Mutating a nanobody against ribosomal protein bS6

The starting design is a 119-residue nanobody that lies across the strands and a neighbouring loop of its target, small ribosomal subunit protein bS6 from Chloroflexota. All structures and binding changes here are computed, not measured.

Target: MVSTNTQIRKYEIVFISNPEITDQEIEELVKIVSKEINDLSGTIIKTDIWGLKKLSYPIKKFREGNYVLIEFDILPSSISQLNKTVESNETIIRSLITKIS

Starting design: QVQLQESGGGLVQAGGSLRLSCAASGSDFPFEIMGWYRQAPGKLRELVAAILSFGGARYADSVKGRFTISRDNAKNTVYLQMNSLKAEDTAVYYCNALSFGDKNPGTYWGQGTQVTVSS

Modelled complex:
């Protein structure tokens, strides 16, 4: 079956945030990203806060980061705006959105 | 260029075990996240398990306690030990690897390996 941009698809976002933020700040970051997904008419399926972990190599001089994974459904046409919002957040040091289905 | 190759799939009786392997090539650093997804006929691809380069593993609820993900960073290889297999585990299993680095950023997928669990 050929997927099109007019059909909801499953995605995941993994983002890595500044290692110096608190657990409460991590939860606020999750709320911000989840709200953007919802505002773009997406649906959150699962949220995994992995916590503070070492990085394979430095990102913006950090050698650790707070990992969050969010699984969600959204129209593919909305991914560009979601990515823009995530990339504009100064606390998120890196992110990657993967199309799962 | 990054390439991922799965192996270890096959036919197994319910209650049996299989071990999947996925070797990644084309990166000088361990991938930040490696994982296994599966897709059964007529269903969407779903997460089975994922593992960070330096600890931390996550599992789908349906496989917790039966499957174990592990990795060998020196070989850039991820493994999935699948025990107590059930018919509903039948699917094509895909490995993936996520790179957040500047050199080869993005998500990379293997070609998939078939796992078939007979009752």
């Amino acid at each position: 079956m050929v997927s099109t941009n007019t059909q909801i698809r499953k995605y995941e976002i993994v983002f890595i945030s500044n290692p110096e933020i608190t657990d409460q700040e991590i939860e606020e970051l999750v709320k911000i990203v989840s709200k953007e997904i919802n505002d773009l008419s997406g649906t959150i399926i699962k949220t995994d806060i992995w916590g503070l972990k070492k990085l394979s190599y430095p990102i913006k001089k950090f050698r650790e980061g707070n990992y969050v994974l969010i699984e969600f459904d959204i129209l593919p046409s909305s991914i560009s705006q979601l990515n823009k919002t995530v990339e504009s957040n100064e606390t998120i040091i890196r992110s990657l959105i993967t199309k799962i289905s | 260029q990054v390439q991922l190759q799965e192996s270890g799939g096959g036919l197994v009786q319910a209650g049996g075990s299989l071990r999947l392997s996925c070797a990644a090539s084309g990166s000088d650093f361990p991938f930040e996240i490696m994982g296994w997804y599966r897709q059964a006929p007529g269903k969407l691809r779903e997460l089975v398990a994922a593992i960070l380069s330096f600890g931390g593993a996550r599992y789908a609820d349906s496989v917790k306690g039966r499957f174990t993900i592990s990795r060998d960073n020196a070989k850039n290889t991820v493994y999935l030990q699948m025990n107590s297999l059930k018919a509903e585990d039948t699917a094509v299993y895909y490995c993936n690897a996520l790179s957040f680095g500047d050199k080869n950023p993005g998500t990379y997928w293997g070609q998939g390996t078939q796992v078939t669990v007979s009752s």

Numbering runs sequentially along each chain, without an antibody scheme. The binder's CDR1 meets target Val14, Ser56, Tyr57 and Tyr67, while CDR2 covers target Trp50 and the stretch from Lys53 to Ser56. CDR3 rests on target Val14, Ile16 and Leu96, beside Arg94. The framework reaches target Lys10, Glu12 and Ile100.

Each design is compared with the parent sequence, meaning the best design so far.

1. Is the R58H, L98K version a better binder than the starting design? Result: Yes, it is predicted to be better. In CDR3, Lys98 keeps leucine's contacts with target Val14 and Leu96 and adds a salt bridge to Glu12. Lysine's long carbon chain and charged tip plausibly suit this boundary between nonpolar and acidic surface. In CDR2, His58 stays on target Trp50 but gives up Asp48. Elsewhere, binder Glu32 gains a hydrogen bond to target Tyr57, while binder Phe29 and Pro30 lose their hold on that loop. Both mutations are carried forward, and neither can be credited alone.

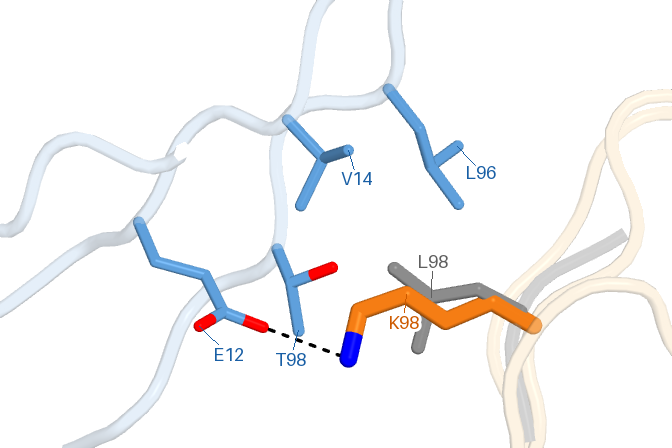
L98K beside target Glu12, Val14 and Leu96, with the old side chain gray, the new one orange and target residues blue. Only one of the repeated predictions is pictured each time, with dashes for its possible hydrogen bonds; the text goes by what most predictions agree on, which may be fewer bonds.

2. Is the F100G variant predicted to bind more strongly? Result: No, it is predicted to bind far more weakly. Phe100 in CDR3 covers target Val14, Ile16, Arg94, Ser95 and Leu96. Glycine makes no lasting contact, and the pose shifts, suggesting that a side chain here anchors the binder. The parent sequence stays.

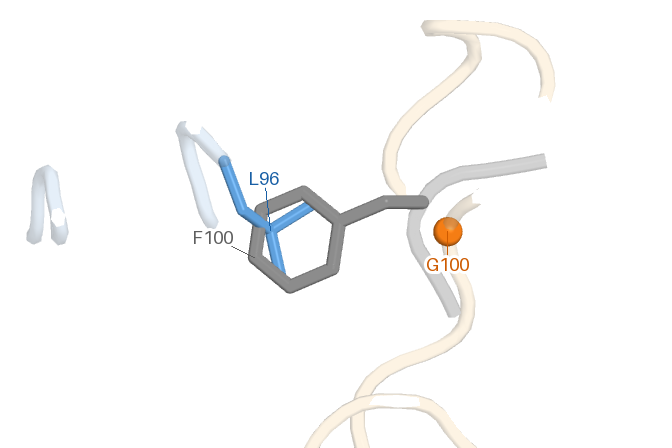
F100G near target Leu96, with the old binder laid onto the new pose.

3. Is E32L with L52S a neutral change for binding? Result: No, it is predicted to be very detrimental. In the parent sequence, CDR1's Glu32 hydrogen-bonds to target Ser56 and Tyr57, and CDR2's Leu52 rests against target Trp50, Lys53 and Tyr67. The variant cannot be placed reliably, so its contacts are unknown. Losing either the polar group or the nonpolar bulk could be responsible, and both mutations are dropped.

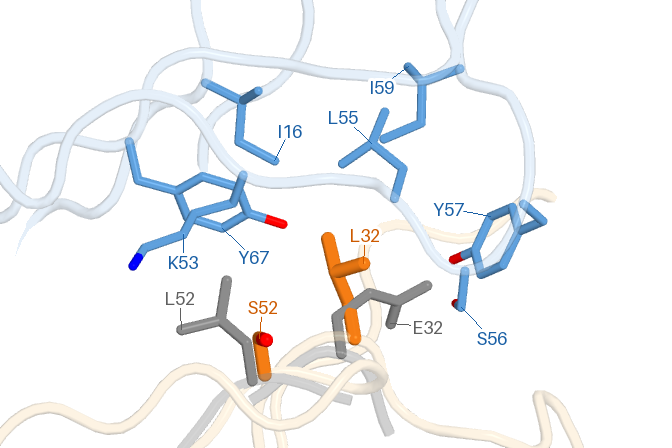
E32L and L52S with target Lys53, Ser56, Tyr57 and Tyr67.

4. Does G56S strengthen or weaken the complex? Result: It strengthens the modelled complex. Gly56 in CDR2 only grazes target Lys53, whereas serine lies against it and forms a hydrogen bond. A small polar side chain seems well matched to the lysine. G56S joins R58H and L98K in the parent sequence.

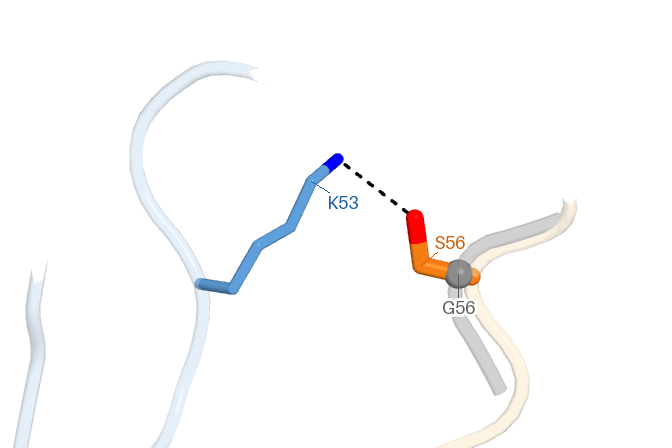
G56S beside target Lys53.

5. With a budget only for improved binding, does H58R with K98L qualify? Result: It doesn't; predicted binding falls sharply. Both binder positions return to their starting residues. Arg58 forms a salt bridge with target Asp48, while Leu98 keeps the nonpolar contacts but loses the bridge to target Glu12. The exchange appears unequal, although either mutation may contribute. Neither is kept.

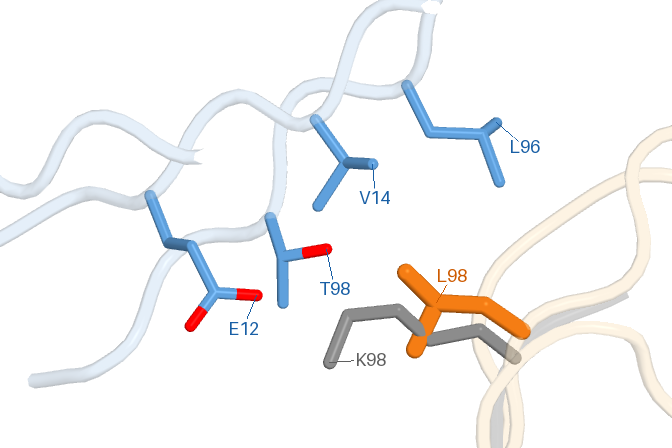
K98L beside target Glu12, Val14 and Leu96.

6. Would the E32K, S56M variant lose grip on the target? Result: Yes, its grip is expected to loosen greatly. Binder Lys32 reverses the charge, reaches target Ile59, and hydrogen-bonds to target Ser56 instead of Tyr57. Binder Met56 still touches target Lys53 but lacks serine's hydrogen bond. The lost bonds may outweigh the new contacts, and the parent sequence stays.

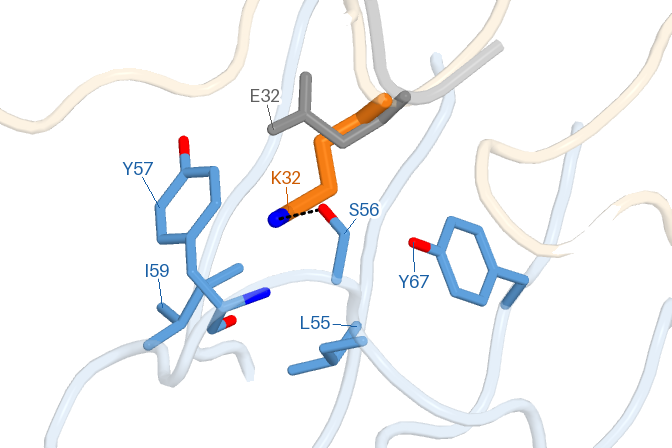
E32K near target Ser56, Tyr57 and Ile59.

7. Is the E32V, F54Q version a better binder than the parent sequence? Result: No, it is predicted to be poorer. Binder Val32 touches target Tyr57 and Tyr67, but its side chain cannot hydrogen-bond. In CDR2, Gln54 trades aromatic packing against target Lys54 and Ser56 for a hydrogen bond to the Lys54 backbone. Either trade could be costly, and neither is kept.

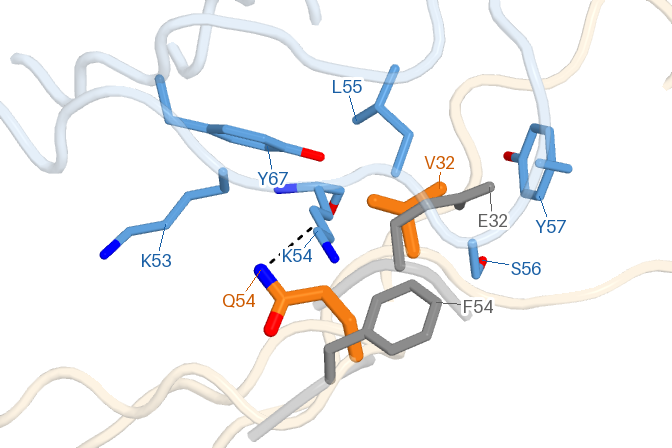
F54Q and E32V with target Lys54, Ser56, Tyr57 and Tyr67.

8. Is the E32Y variant predicted to bind more strongly? Result: No, its computed binding is weaker. Binder Tyr32 finds no stable contact, so the hydrogen bond to target Tyr57 disappears. Binder Phe31 now meets target Ser56 and Tyr57, apparently without making up the loss. Glutamate stays.

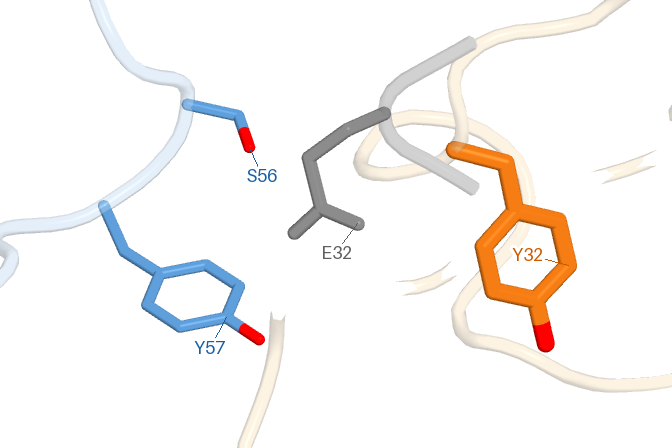
E32Y near target Ser56 and Tyr57.

9. Is K98L with G101P neutral as far as binding goes? Result: No, it is predicted to be detrimental. Binder Leu98 retains target Leu96 but loses Val14 and the Glu12 salt bridge. Nearby in CDR3, Gly101's backbone hydrogen bond to target Tyr57 is lost with proline, which restricts the backbone and has no amide hydrogen. Both losses may matter, and the pair is dropped.

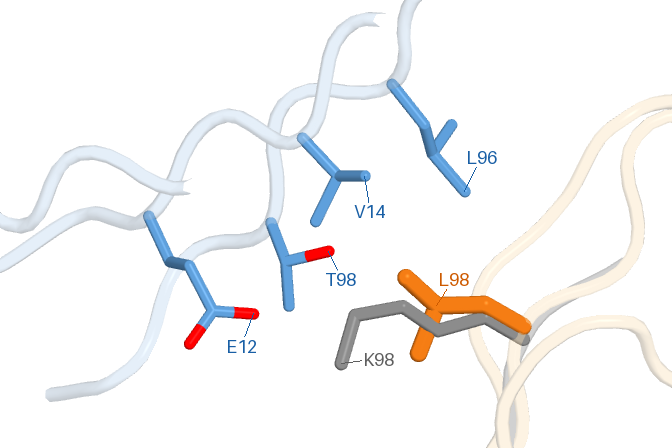
K98L with target Glu12, Val14 and Leu96.

10. Does F100Y with G106D strengthen or weaken the complex? Result: It weakens the modelled complex. Binder Tyr100 keeps phenylalanine's contacts and adds a hydrogen bond to the backbone of target Val14. CDR3's Asp106, like glycine, only brushes target Leu96. However, binder Lys98 leaves target Val14, and binder Thr107 loses its hydrogen bond to target Thr98. The cost may lie in these disturbed neighbours. Neither mutation is kept.

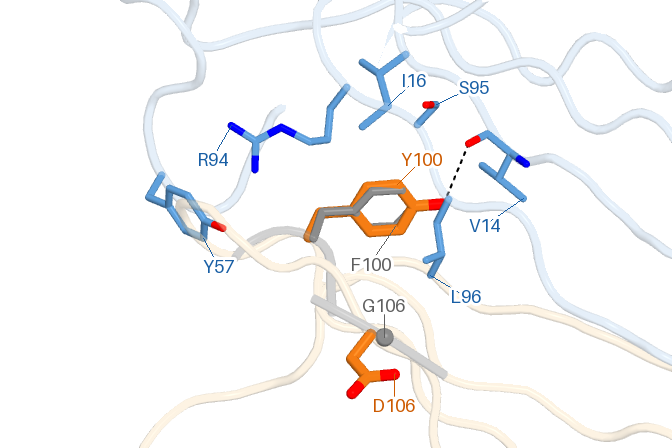
F100Y and G106D with target Val14, Ile16, Arg94 and Leu96.

11. If only improved binding earns a place, does F54Y with H58F qualify? Result: It doesn't; predicted binding is flat. Binder Tyr54 keeps target Lys54 but leaves target Ser56, and binder Phe58 takes over histidine's contact with target Trp50. Binder Ser56 also loses its hydrogen bond to target Lys53. The ring exchanges seem tolerable together, but the parent sequence stays.

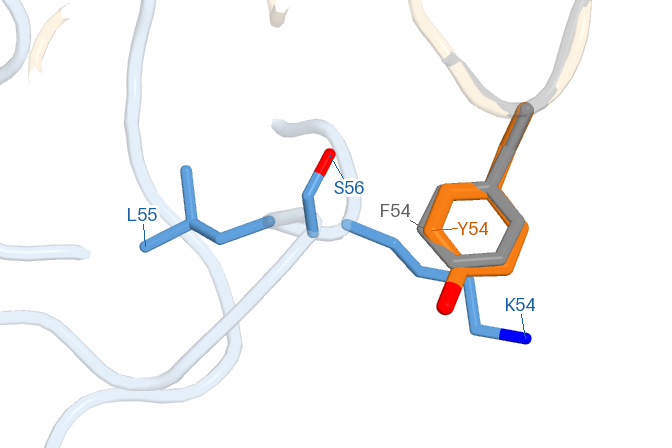
F54Y beside target Lys54, Leu55 and Ser56.

12. Would the S56L, D102W variant lose grip on the target? Result: Yes, its predicted grip is far looser. Binder Leu56 touches target Lys53 without hydrogen-bonding. In CDR3, Trp102 gives up aspartate's salt bridge to target Arg94 and finds no lasting partner. Removing polar partners from these basic residues probably explains the drop, though each mutation's share is unknown. Both are discarded.

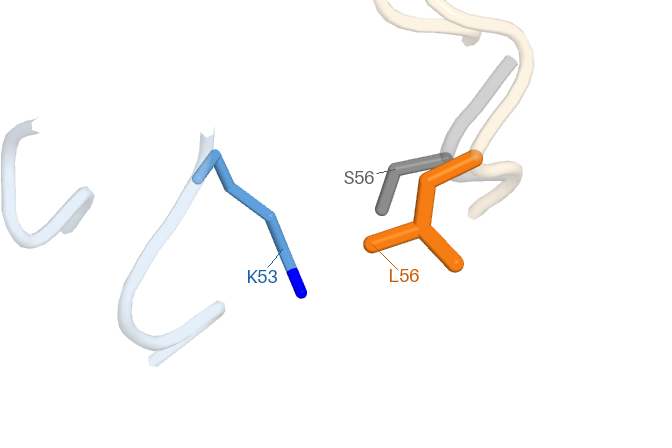
S56L beside target Lys53.

13. Is the F100L version a better binder than the parent sequence? Result: No, they are predicted to be on par. Binder Leu100 retains target Arg94 and Leu96, but loses phenylalanine's other packing and its backbone hydrogen bonds. Given the glycine result, nonpolar bulk seems to matter more here than an aromatic ring. Phenylalanine stays.

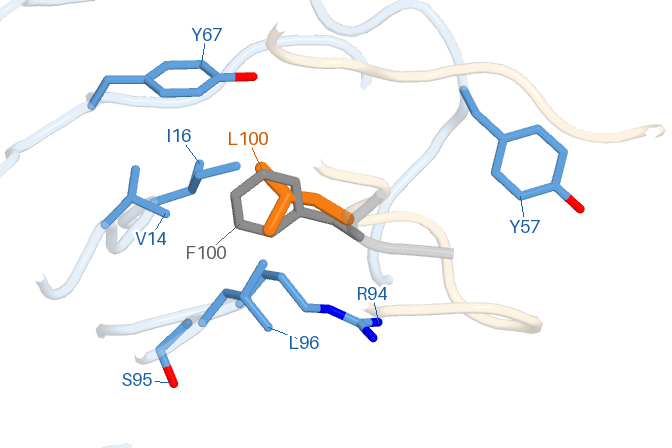
F100L with target Val14, Ile16, Arg94 and Leu96.

14. Is the E32N variant predicted to bind more strongly? Result: No, its computed binding is comparable. Binder Asn32 preserves both the packing and the hydrogen bond with target Tyr57, suggesting that this interaction matters more than the negative charge. The parent sequence is unchanged.

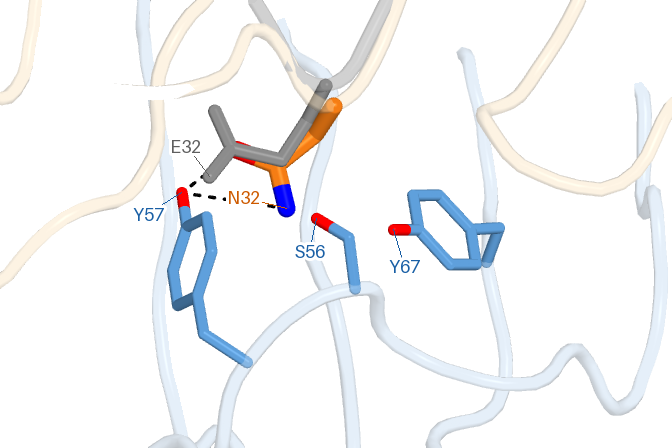
E32N near target Ser56, Tyr57 and Tyr67.

15. Is G106F with T107N a neutral change? Result: Yes, it is predicted to be neutral. Despite its size, binder Phe106 hardly reaches target Leu96. Binder Asn107 keeps threonine's hydrogen bond to target Thr98 and also touches Leu96. Small packing losses elsewhere in CDR3 may offset the gains. Neither mutation is carried forward.

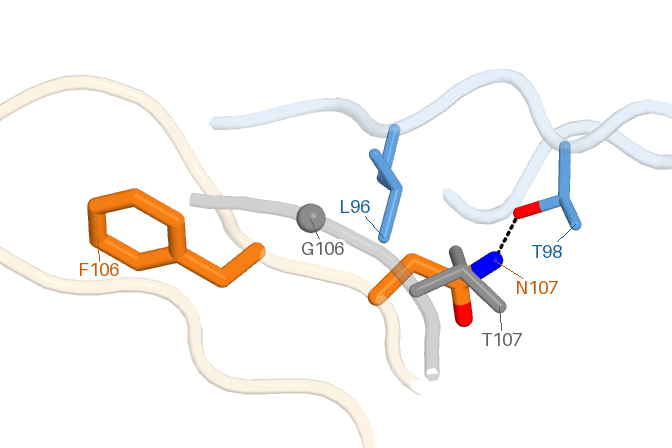
T107N and G106F beside target Leu96 and Thr98.

16. Does K98F with S99T strengthen or weaken the complex? Result: It greatly weakens the modelled complex. Binder Phe98 covers target Val14 and Leu96 but cannot pair with Glu12, while binder Thr99, like serine, makes little contact. The bridge from binder Asp102 to target Arg94 also disappears. Lost charge pairing is a likely cause, and the parent sequence stays.

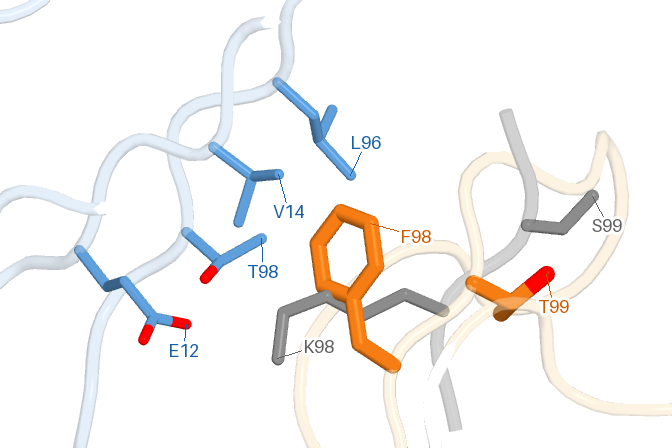
K98F and S99T with target Glu12, Val14 and Leu96.

17. On a budget reserved for improved binding, does S53T qualify? Result: It doesn't; predicted binding is about the same. In CDR2, threonine's extra methyl group accompanies closer contact with target Ser56, which binder Ser53 only skims. The addition seems too small to matter and is not kept.

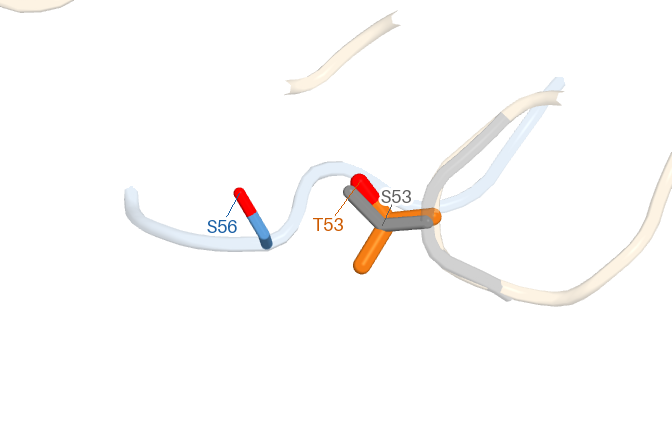
S53T beside target Ser56.

The best overall is design 4, which carries G56S, R58H and L98K. It is predicted to bind far better than the starting design, with a confidently modelled interface.

Final design: QVQLQESGGGLVQAGGSLRLSCAASGSDFPFEIMGWYRQAPGKLRELVAAILSFGSAHYADSVKGRFTISRDNAKNTVYLQMNSLKAEDTAVYYCNAKSFGDKNPGTYWGQGTQVTVSS

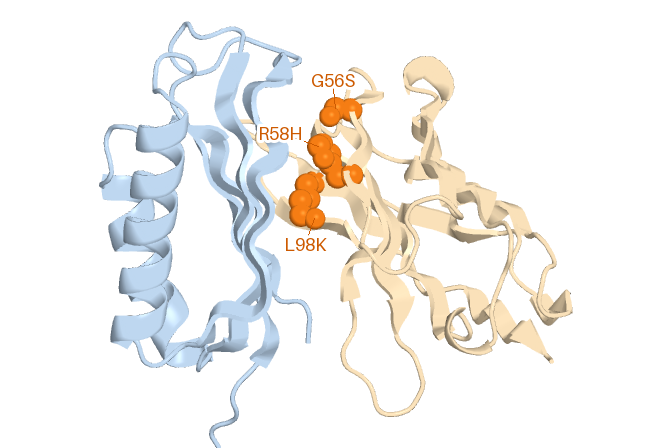
The whole final complex, with the target pale blue, the binder pale orange and the side chains that differ from the start as orange spheres.

The predictions favor a binder that covers the target's nonpolar strand surface and pairs with the charges around it. In CDR3, that means phenylalanine or leucine at 100, Lys98 reaching target Glu12, and Asp102 facing target Arg94, although the evidence for those charged residues comes only from paired mutations. Binder position 32 favors glutamate or asparagine, hydrogen-bonded to target Tyr57, and binder position 56 favors a small polar serine beside target Lys53. Rings at binder positions 54 and 58, Leu52 against target Trp50, and the untested framework contacts of Tyr37, Arg45 and Trp109 support the interface.

The predictions disfavor glycine at binder position 100 and tyrosine at 32. Paired mutations also argue against nonpolar replacements at 32, 56, 98 and 102, where packing alone does not appear to replace a well-placed hydrogen bond or salt bridge.